# Designing a minibinder against a Streptomyces STAS domain protein

The target was a STAS domain-containing protein from Streptomyces, possibly just one domain of it.

Target sequence: MTTHPHHLQLTTVDTQDSVRIEAHGNLDHDSAGLLLNEVTAQLAARPAMTDLHLHFTDLGTVDSMGLSTLLMIGRRANAAGVQLHLDDRPTRLDRLLRLTGTLDHLTAPPR

Starting 80-residue minibinder: MEEEEEEGEGLRELESIFDYFLERLARKYGIDESIPRKLLRRAIKKIKKEGIEDETELLRAFADILEEALEIFIGEAEAQ

Predicted complex (target, then binder):
């Protein structure tokens, strides 16, 4: 099974106390588990992490599965004491997060 | 009599996340609490009927009702 180039590609960049995950592709049913697993693994591998940055550089759409995944990521980052950042947001994602009141919730300091 | 039918740690986590989120969303838009409660019941009913235990499949079941909630609460049907 070779299904990696046209679903979602993740690039993780490690800086000091921060981890940056760049996601290229769609955030949907096929990719939700991949992103969630990568975030979970990074949180476990880097106990000194204080900040997690998610970048959706070539994001086509964010459907309800994508938003649900972000809610779960937010819960797990908060539980680990890690501040989540949604930097470089496409306009449609930014609008959805603001309309649902989710942006402030996801990017609030942990606690 | 005791009730011991309480399984699915993943289900509990997701139910908690979505109950909180949908309640906040309904309050933001002045929507009756019965609507998010009804949506949550449908997701739980589907999960139990189909015997869903996988975390990603559980997430998908809740994502389906989230899509419906967004259409009801916000009325977003098109990208303008």
């Amino acid at each position: 099974m070779t299904t990696h180039p046209h679903h979602l590609q993740l690039t993780t960049v490690d800086t000091q106390d921060s981890v940056r995950i760049e996601a290229h592709g769609n955030l949907d049913h096929d990719s939700a588990g991949l992103l969630l697993n990568e975030v979970t693994a990074q949180l476990a591998a880097r106990p000194a992490m204080t900040d997690l940055h998610l970048h959706f550089t070539d994001l086509g759409t964010v459907d309800s599965m994508g938003l649900s995944t972000l809610l779960m990521i937010g819960r797990r980052a908060n539980a680990a004491g890690v501040q989540l950042h949604l930097d470089d947001r496409p306009t449609r994602l930014d609008r959805l997060l603001r309309l649902t009141g989710t942006l402030d919730h996801l990017t609030a300091p942990p606690r | 009599m005791e009730e011991e039918e309480e399984e699915g740690e993943g289900l509990r986590e997701l139910e908690s996340i979505f109950d909180y989120f949908l309640e906040r969303l309904a309050r933001k838009y002045g929507i009756d609490e019965s609507i998010p409660r009804k949506l949550l019941r449908r997701a739980i009913k589907k999960i139990k009927k189909e015997g869903i235990e996988d975390e990603t499949e559980l997430l998908r079941a809740f994502a389906d009702i989230l899509e419906e909630a967004l259409e009801i609460f916000i009325g977003e049907a098109e990208a303008q």

Every structure and binding outcome here came from prediction, and nothing was measured.

The binder rested two helices on a largely helical surface. From helix 1, Ile17, Phe18 and Phe21 gathered around the target's Leu71. From helix 3, Leu59, Ala63 and Leu66 covered the target's stretch from Ser64 to Thr69. At one end, the binder's Glu13 and Glu55 formed salt bridges with the target's Arg76; at the other, its Tyr29 hydrogen-bonded to the backbone of the target's Leu99.

Each variant was made from the best design so far and compared with it. All mutations were in the binder.

## Variant 1

Phenylalanine 18, which lay against the target's Ser68 and Leu71, was changed to isoleucine. The result was a far poorer predicted binder, with no reliable placement on the target. Isoleucine is also hydrophobic, but its shorter, branched side chain probably could not replace the ring's broad face.

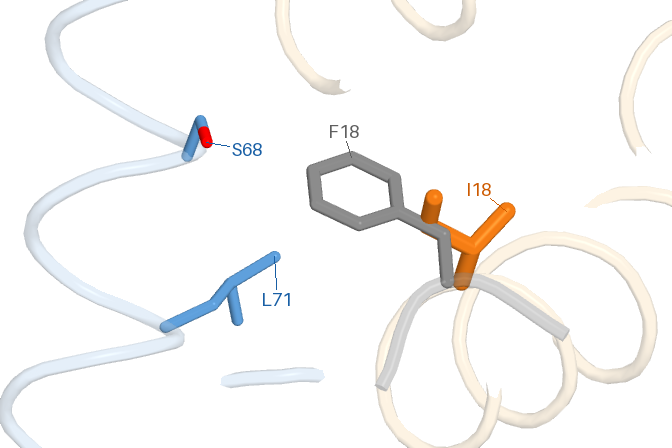
Phenylalanine 18 to isoleucine beside the target's Ser68 and Leu71, with the old side chain gray, the new one orange and target residues blue. The close-ups each come from a single predicted structure, whose polar contacts are dashed; a bond that most other predictions lack is treated as absent in the text.

## Variant 2

Four mutations came together: glutamate 13 to aspartate, phenylalanine 21 to methionine, arginine 60 to glutamate and isoleucine 74 to valine. On the target, Glu13 had touched Met72 and Arg76; Phe21, Leu71, Thr100 and Thr102; Arg60, His29 and Met65; and Ile74, Leu99. The modelled interface deteriorated sharply, leaving no dependable pose. Shorter side chains, a lost ring and a reversed charge could each have contributed.

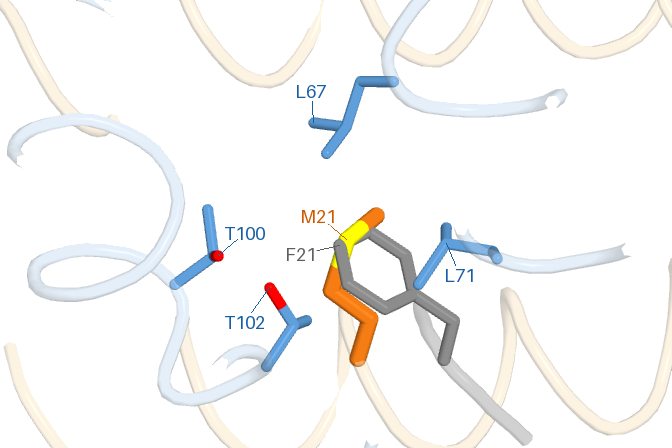
Phenylalanine 21 to methionine, with the target's Leu67, Leu71, Thr100 and Thr102.

## Variant 3

Arginine 60 to phenylalanine replaced a side chain resting on the target's His29 and Met65. This was a poorer predicted binder. The ring met the same residues, so packing partners did not explain the decline. Arginine's charge or hydrogen-bonding ability may have mattered beside this polar loop.

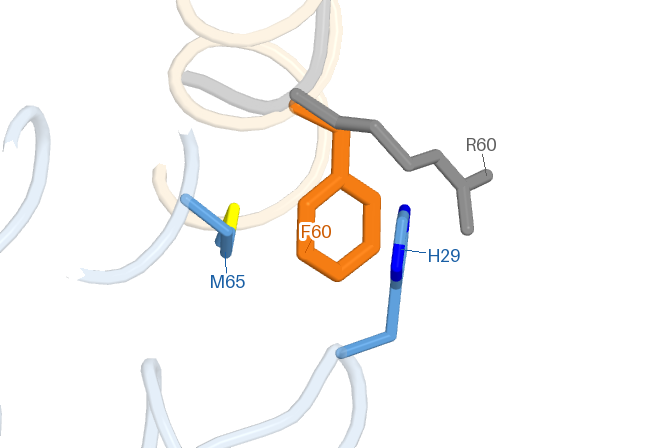
Arginine 60 to phenylalanine, with the target's His29 and Met65.

## Variant 4

Threonine 56, which only grazed the target's Gly33 and Met65, became valine. The modelled interface improved, and this became the best design so far. Valine's contacts were just as faint, and the binder's Ala63 stopped packing on the target's Ser64, so the contacts offered no clear explanation. Exchanging a hydroxyl for a methyl may have suited the nonpolar surroundings.

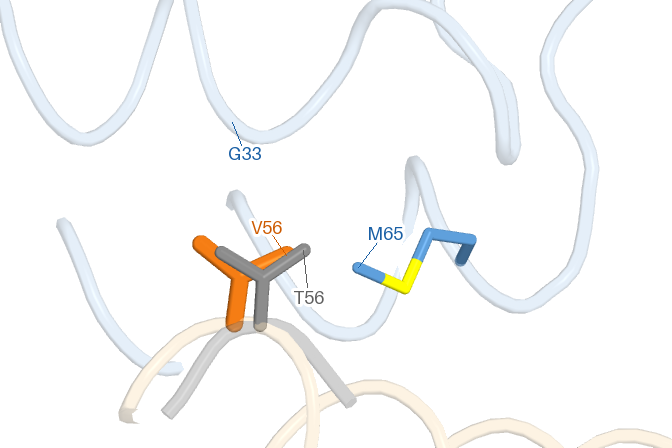
Threonine 56 to valine, with the target's Gly33 and Met65.

## Variant 5

This variant combined leucine 14 to methionine, serine 16 to glutamate, leucine 25 to isoleucine and glutamate 67 to lysine. Leu14 had packed on the target's Met72, Ser16 had hydrogen-bonded to its Arg75, Leu25 had met its Thr100, and Glu67 by now only brushed its Ser64. The combination was a better predicted binder, and all four mutations were carried forward with Val56.

Glu16 formed a salt bridge with the target's Arg75, while the other new residues kept their predecessors' partners. Nearby packing shifted: the binder's Phe21 traded the target's Thr100 for His105, Ile17 and Phe18 left its Leu71, Glu13 gained its Met72, and Val56 settled onto its Gly33. The charge pair was a plausible benefit, but no mutation could be credited alone.

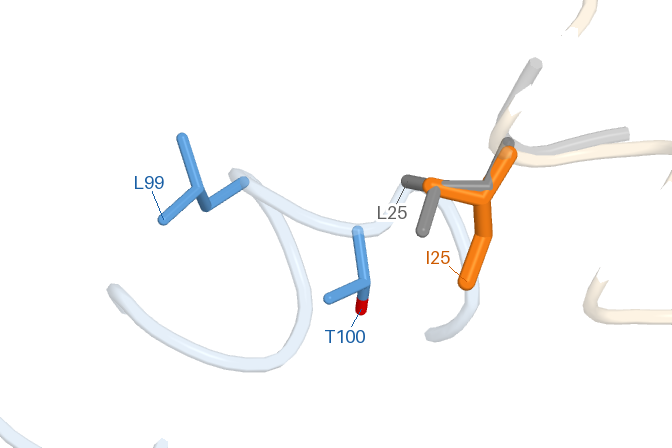
Leucine 25 to isoleucine, with the target's Leu99 and Thr100.

## Variant 6

The mutations were tyrosine 20 to phenylalanine, glutamate 55 to glutamine, leucine 59 to glutamine and leucine 70 to arginine. Tyr20 had touched the target's His105, Glu55 its Leu36 and Arg76, Leu59 its Met65, Ser68, Thr69 and Met72, and Leu70 its Thr100. A much poorer predicted binder resulted, without a trustworthy pose. Neutralizing an acid while making two leucine sites polar may have undermined both charge pairing and packing.

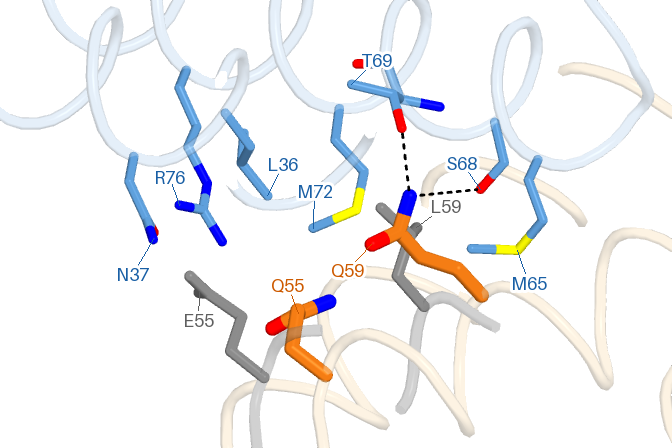
Leucine 59 to glutamine and glutamate 55 to glutamine, with target residues including Leu36, Met65, Met72 and Arg76.

## Variant 7

Lysine 28, lightly touching the target from Arg98 to Gly101, was changed to phenylalanine. The modelled interface deteriorated greatly. The ring packed on the target's Gly101, while the binder's distant Glu13 lost its packing against the target's Arg76. These modest changes hardly explained so large a decline, though a rigid, nonpolar ring may have suited this edge badly.

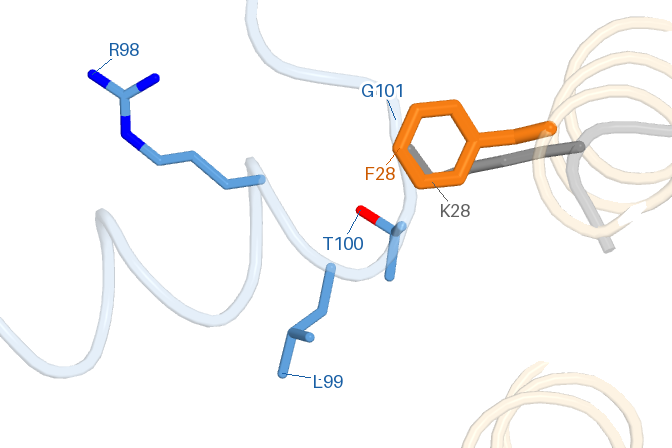
Lysine 28 to phenylalanine, with the target's Arg98, Leu99, Thr100 and Gly101.

## Variant 8

Glutamate 55 to methionine altered a residue that packed on the target's Leu36 and paired with its Arg76. This variant was a far poorer predicted binder. Methionine still met Leu36, but the salt bridge disappeared and the binder's Leu59 lost the target's Thr69. Added packing by the binder's Ile17 and Leu66 did not compensate, suggesting that the negative charge was important here.

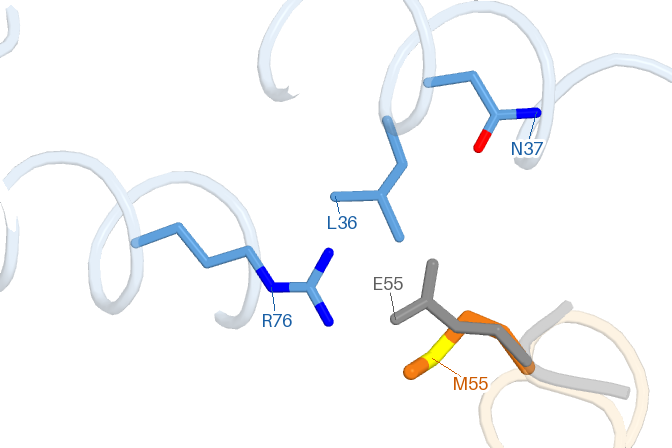
Glutamate 55 to methionine, with the target's Leu36, Asn37 and Arg76.

## Variant 9

Isoleucine 72, which had no consistent contact with the target, became leucine. The modelled interface was essentially unchanged, and isoleucine was retained. Leucine made no lasting contact either, as might be expected of a conservative exchange away from the interface.

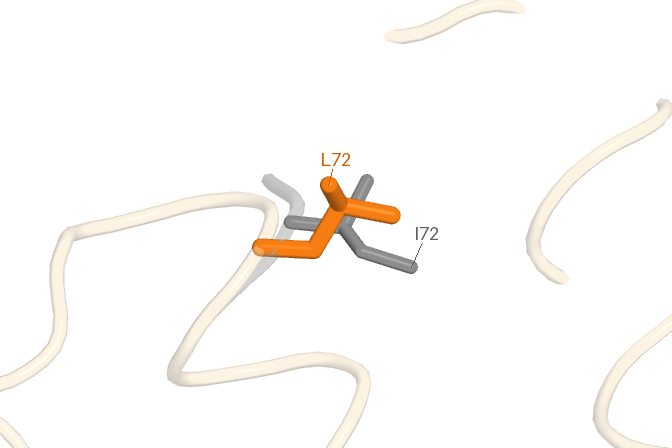
Isoleucine 72 to leucine, with no target residue close enough to draw.

## Variant 10

Phenylalanine 21, spanning the target's Leu71, Thr102 and His105, was changed to valine. That gave a poorer predicted binder. Valine kept only Leu71, apparently lacking the reach to bridge these separate parts of the target.

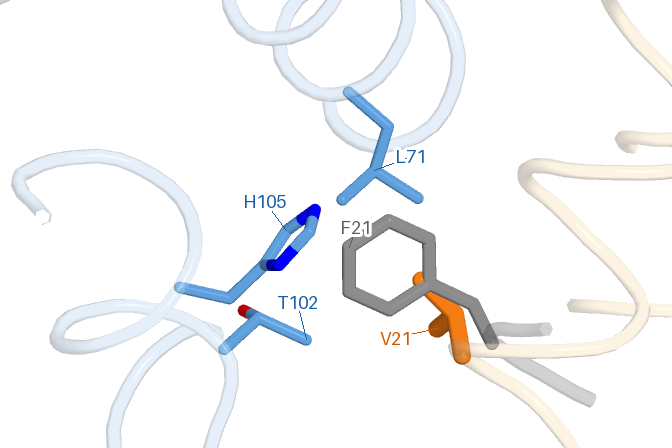
Phenylalanine 21 to valine, with the target's Leu71, Thr102 and His105.

## Variant 11

Glutamate 16 to asparagine was joined by tyrosine 20 to tryptophan, arginine 60 to methionine and lysine 67 to arginine. Glu16 had paired with the target's Arg75, Tyr20 had packed on its His105, and Lys67 had skimmed its Ser64. Arg60, besides packing on the target's His29 and Met65, had hydrogen-bonded to the His29 backbone. The modelled interface deteriorated.

Asn16 scarcely reached Arg75, and Met60 kept the packing without the hydrogen bond. Trp20 and Arg67 retained the old partners, while packing shifted around the binder's Phe21 and Leu70. The lost polar interactions were plausible causes, though their effects could not be separated.

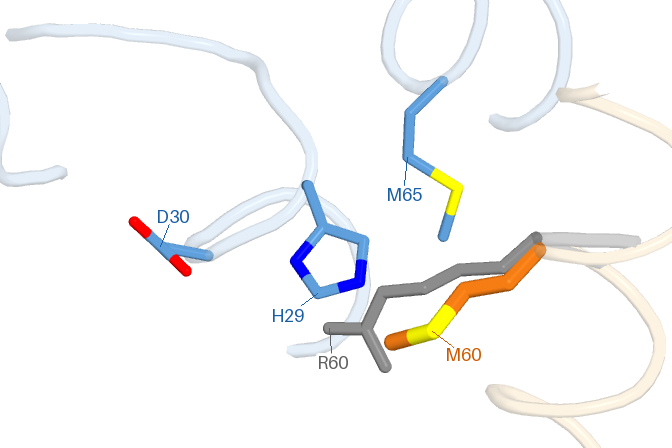
Arginine 60 to methionine, with the target's His29, Asp30 and Met65.

## Variant 12

Leucine 59 to phenylalanine changed the residue nestled among the target's Met65, Ser68, Thr69 and Met72. The design became a much poorer predicted binder and could not be placed with confidence. The larger, rigid ring probably did not fit the space that leucine filled.

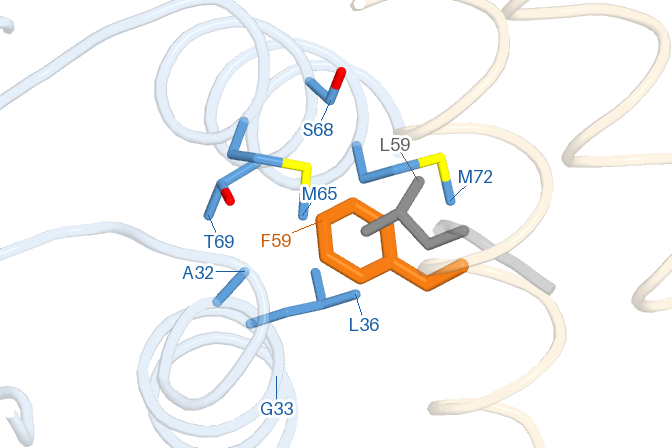
Leucine 59 to phenylalanine, with target residues including Met65, Ser68, Thr69 and Met72.

## Variant 13

This set comprised glutamate 13 to methionine, phenylalanine 18 to glutamine, tyrosine 29 to tryptophan and lysine 67 to leucine. Glu13 had touched the target's Met72, Arg75 and Arg76, Phe18 its Ser68, Tyr29 its Leu99 backbone, and Lys67, faintly, its Ser64. The modelled interface deteriorated severely, and no convincing pose emerged. Removing a salt-bridging acid, a packing ring and a hydrogen-bonding hydroxyl together left several possible causes.

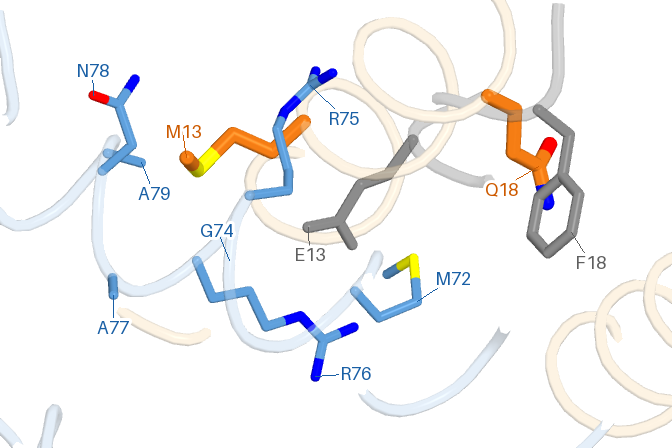
Glutamate 13 to methionine and phenylalanine 18 to glutamine, laid onto the earlier design's pose, with target residues including Met72, Arg75 and Arg76.

## Variant 14

Glutamate 16, the salt-bridge partner of the target's Arg75, became tryptophan. The variant was a poorer predicted binder. Tryptophan packed against Arg75, but that seemed an inadequate substitute for an opposite charge. This supported a role for Glu16 in variant 5, without showing that it acted alone.

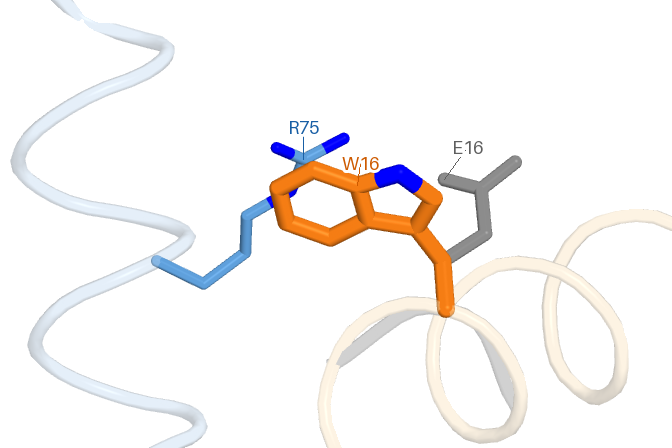
Glutamate 16 to tryptophan, with the target's Arg75.

## Variant 15

Phenylalanine 18, now packing only on the target's Ser68, was changed to valine. The modelled interface deteriorated drastically, with the binder's position left uncertain. As with isoleucine, a smaller branched residue seemed unable to replace the ring, which may also have supported the binder's own fold.

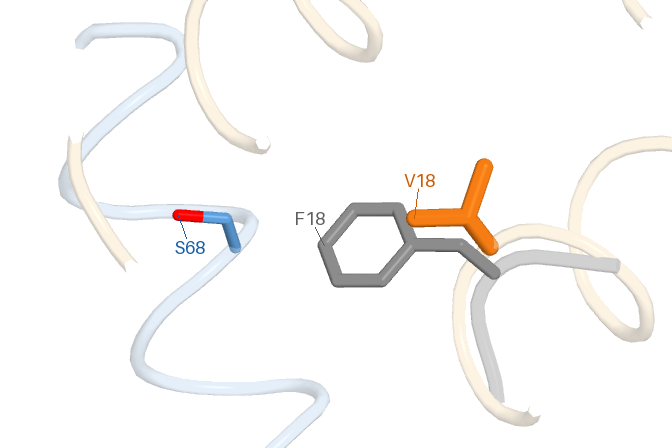
Phenylalanine 18 to valine, with the target's Ser68.

## Variant 16

Glutamate 13 to tyrosine, phenylalanine 21 to aspartate, leucine 59 to phenylalanine and alanine 63 to leucine were made together. Glu13 had paired with the target's Arg76, Phe21 had reached from its Leu71 to His105, and Leu59 had sat between its Met65 and Met72. Ala63 had packed on the target's Met65 and made a backbone hydrogen bond to its Ser64. This was a far poorer predicted binder, lacking a credible pose. Phe59 had already caused a similar decline alone, so little could be concluded about the others.

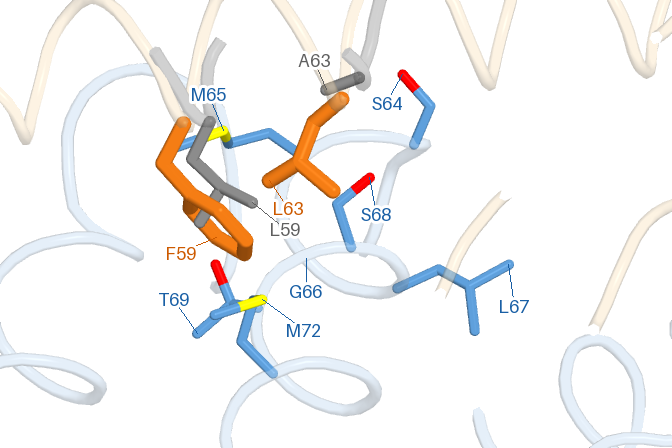
Leucine 59 to phenylalanine and alanine 63 to leucine, laid onto the earlier design's pose, with target residues including Ser64, Met65, Ser68 and Met72.

## Variant 17

Here phenylalanine 21 to leucine accompanied leucine 59 to phenylalanine, arginine 60 to tyrosine and lysine 67 to arginine. Phe21 had covered the target's Leu71, Thr102 and His105, Leu59 and Arg60 had shared its Met65, Arg60 had also bonded to its His29, and Lys67 had grazed its Ser64. The modelled interface deteriorated steeply, and no pose could be trusted. Phe59 may again have been sufficient, masking the other effects.

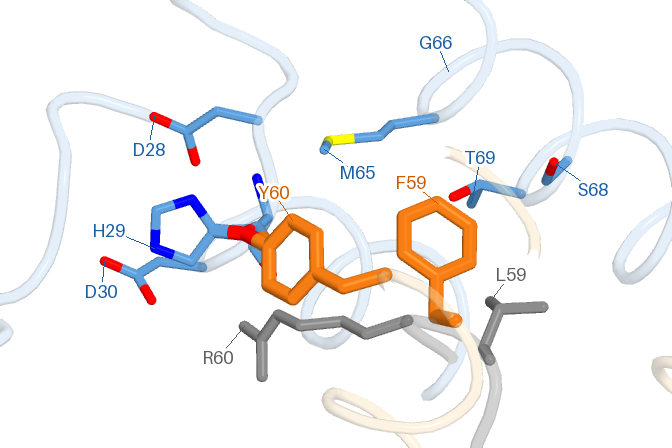
Leucine 59 to phenylalanine and arginine 60 to tyrosine, with target residues including His29, Asp30, Met65 and Thr69.

## Variant 18

Leucine 59 to lysine replaced the side chain enclosed by the target's Met65, Ser68, Thr69 and Met72. The outcome was a much poorer predicted binder with no well-defined placement. Burying a charge between methionines was probably costly. Together with the phenylalanine result, this suggested that the site selected for both shape and nonpolar character.

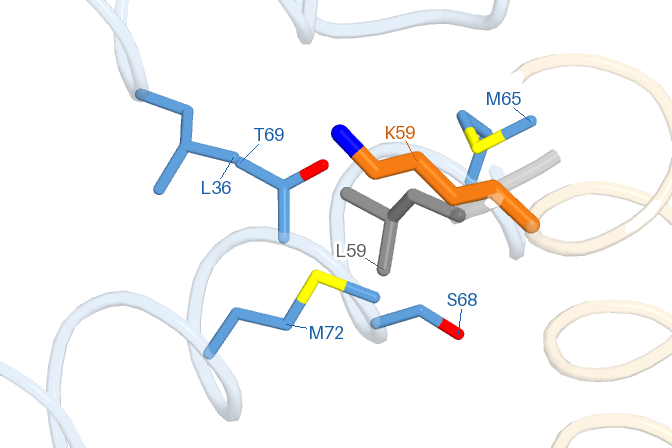
Leucine 59 to lysine, with the target's Leu36, Met65, Ser68, Thr69 and Met72.

## What this target wants from a binder

Variant 5 was the best design overall, a better predicted binder than the start with a confidently modelled interface. It carried Met14, Glu16, Ile25, Val56 and Lys67.

Final sequence: MEEEEEEGEGLREMEEIFDYFLERIARKYGIDESIPRKLLRRAIKKIKKEGIEDEVELLRAFADILKEALEIFIGEAEAQ

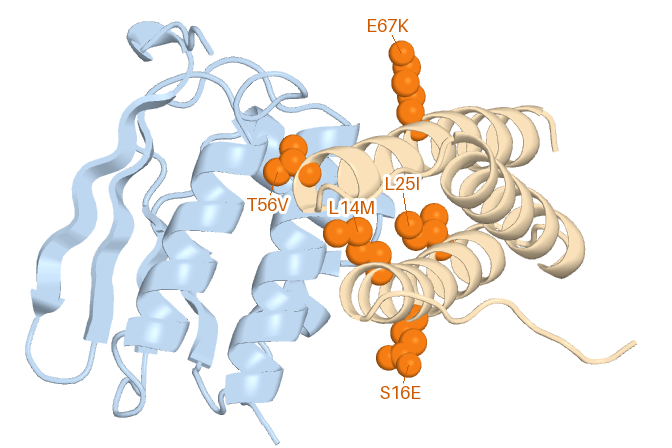
The final complex, with the target pale blue, the binder pale orange and side chains that differ from the start as orange spheres.

The predictions favored a closely fitted hydrophobic centre: leucine at binder position 59 between the target's Met65 and Met72, phenylalanine at 18 against its Ser68, and phenylalanine at 21 spanning its Leu71, Thr102 and His105. Valine was preferred to threonine at 56.

Around that centre, they favored glutamates at 16 and 55, facing the target's Arg75 and Arg76, and arginine at 60 beside its His29. The binder's Glu13, Tyr29 and Ala63 also made polar contacts, but were never changed alone, so their importance remained less certain.

The changes to avoid, according to the predictions, were smaller branched residues at 18 or 21, a ring or positive charge at 59, and hydrophobic replacements for the charged residues at 16, 28, 55 and 60, even where the new side chain still packed against the target.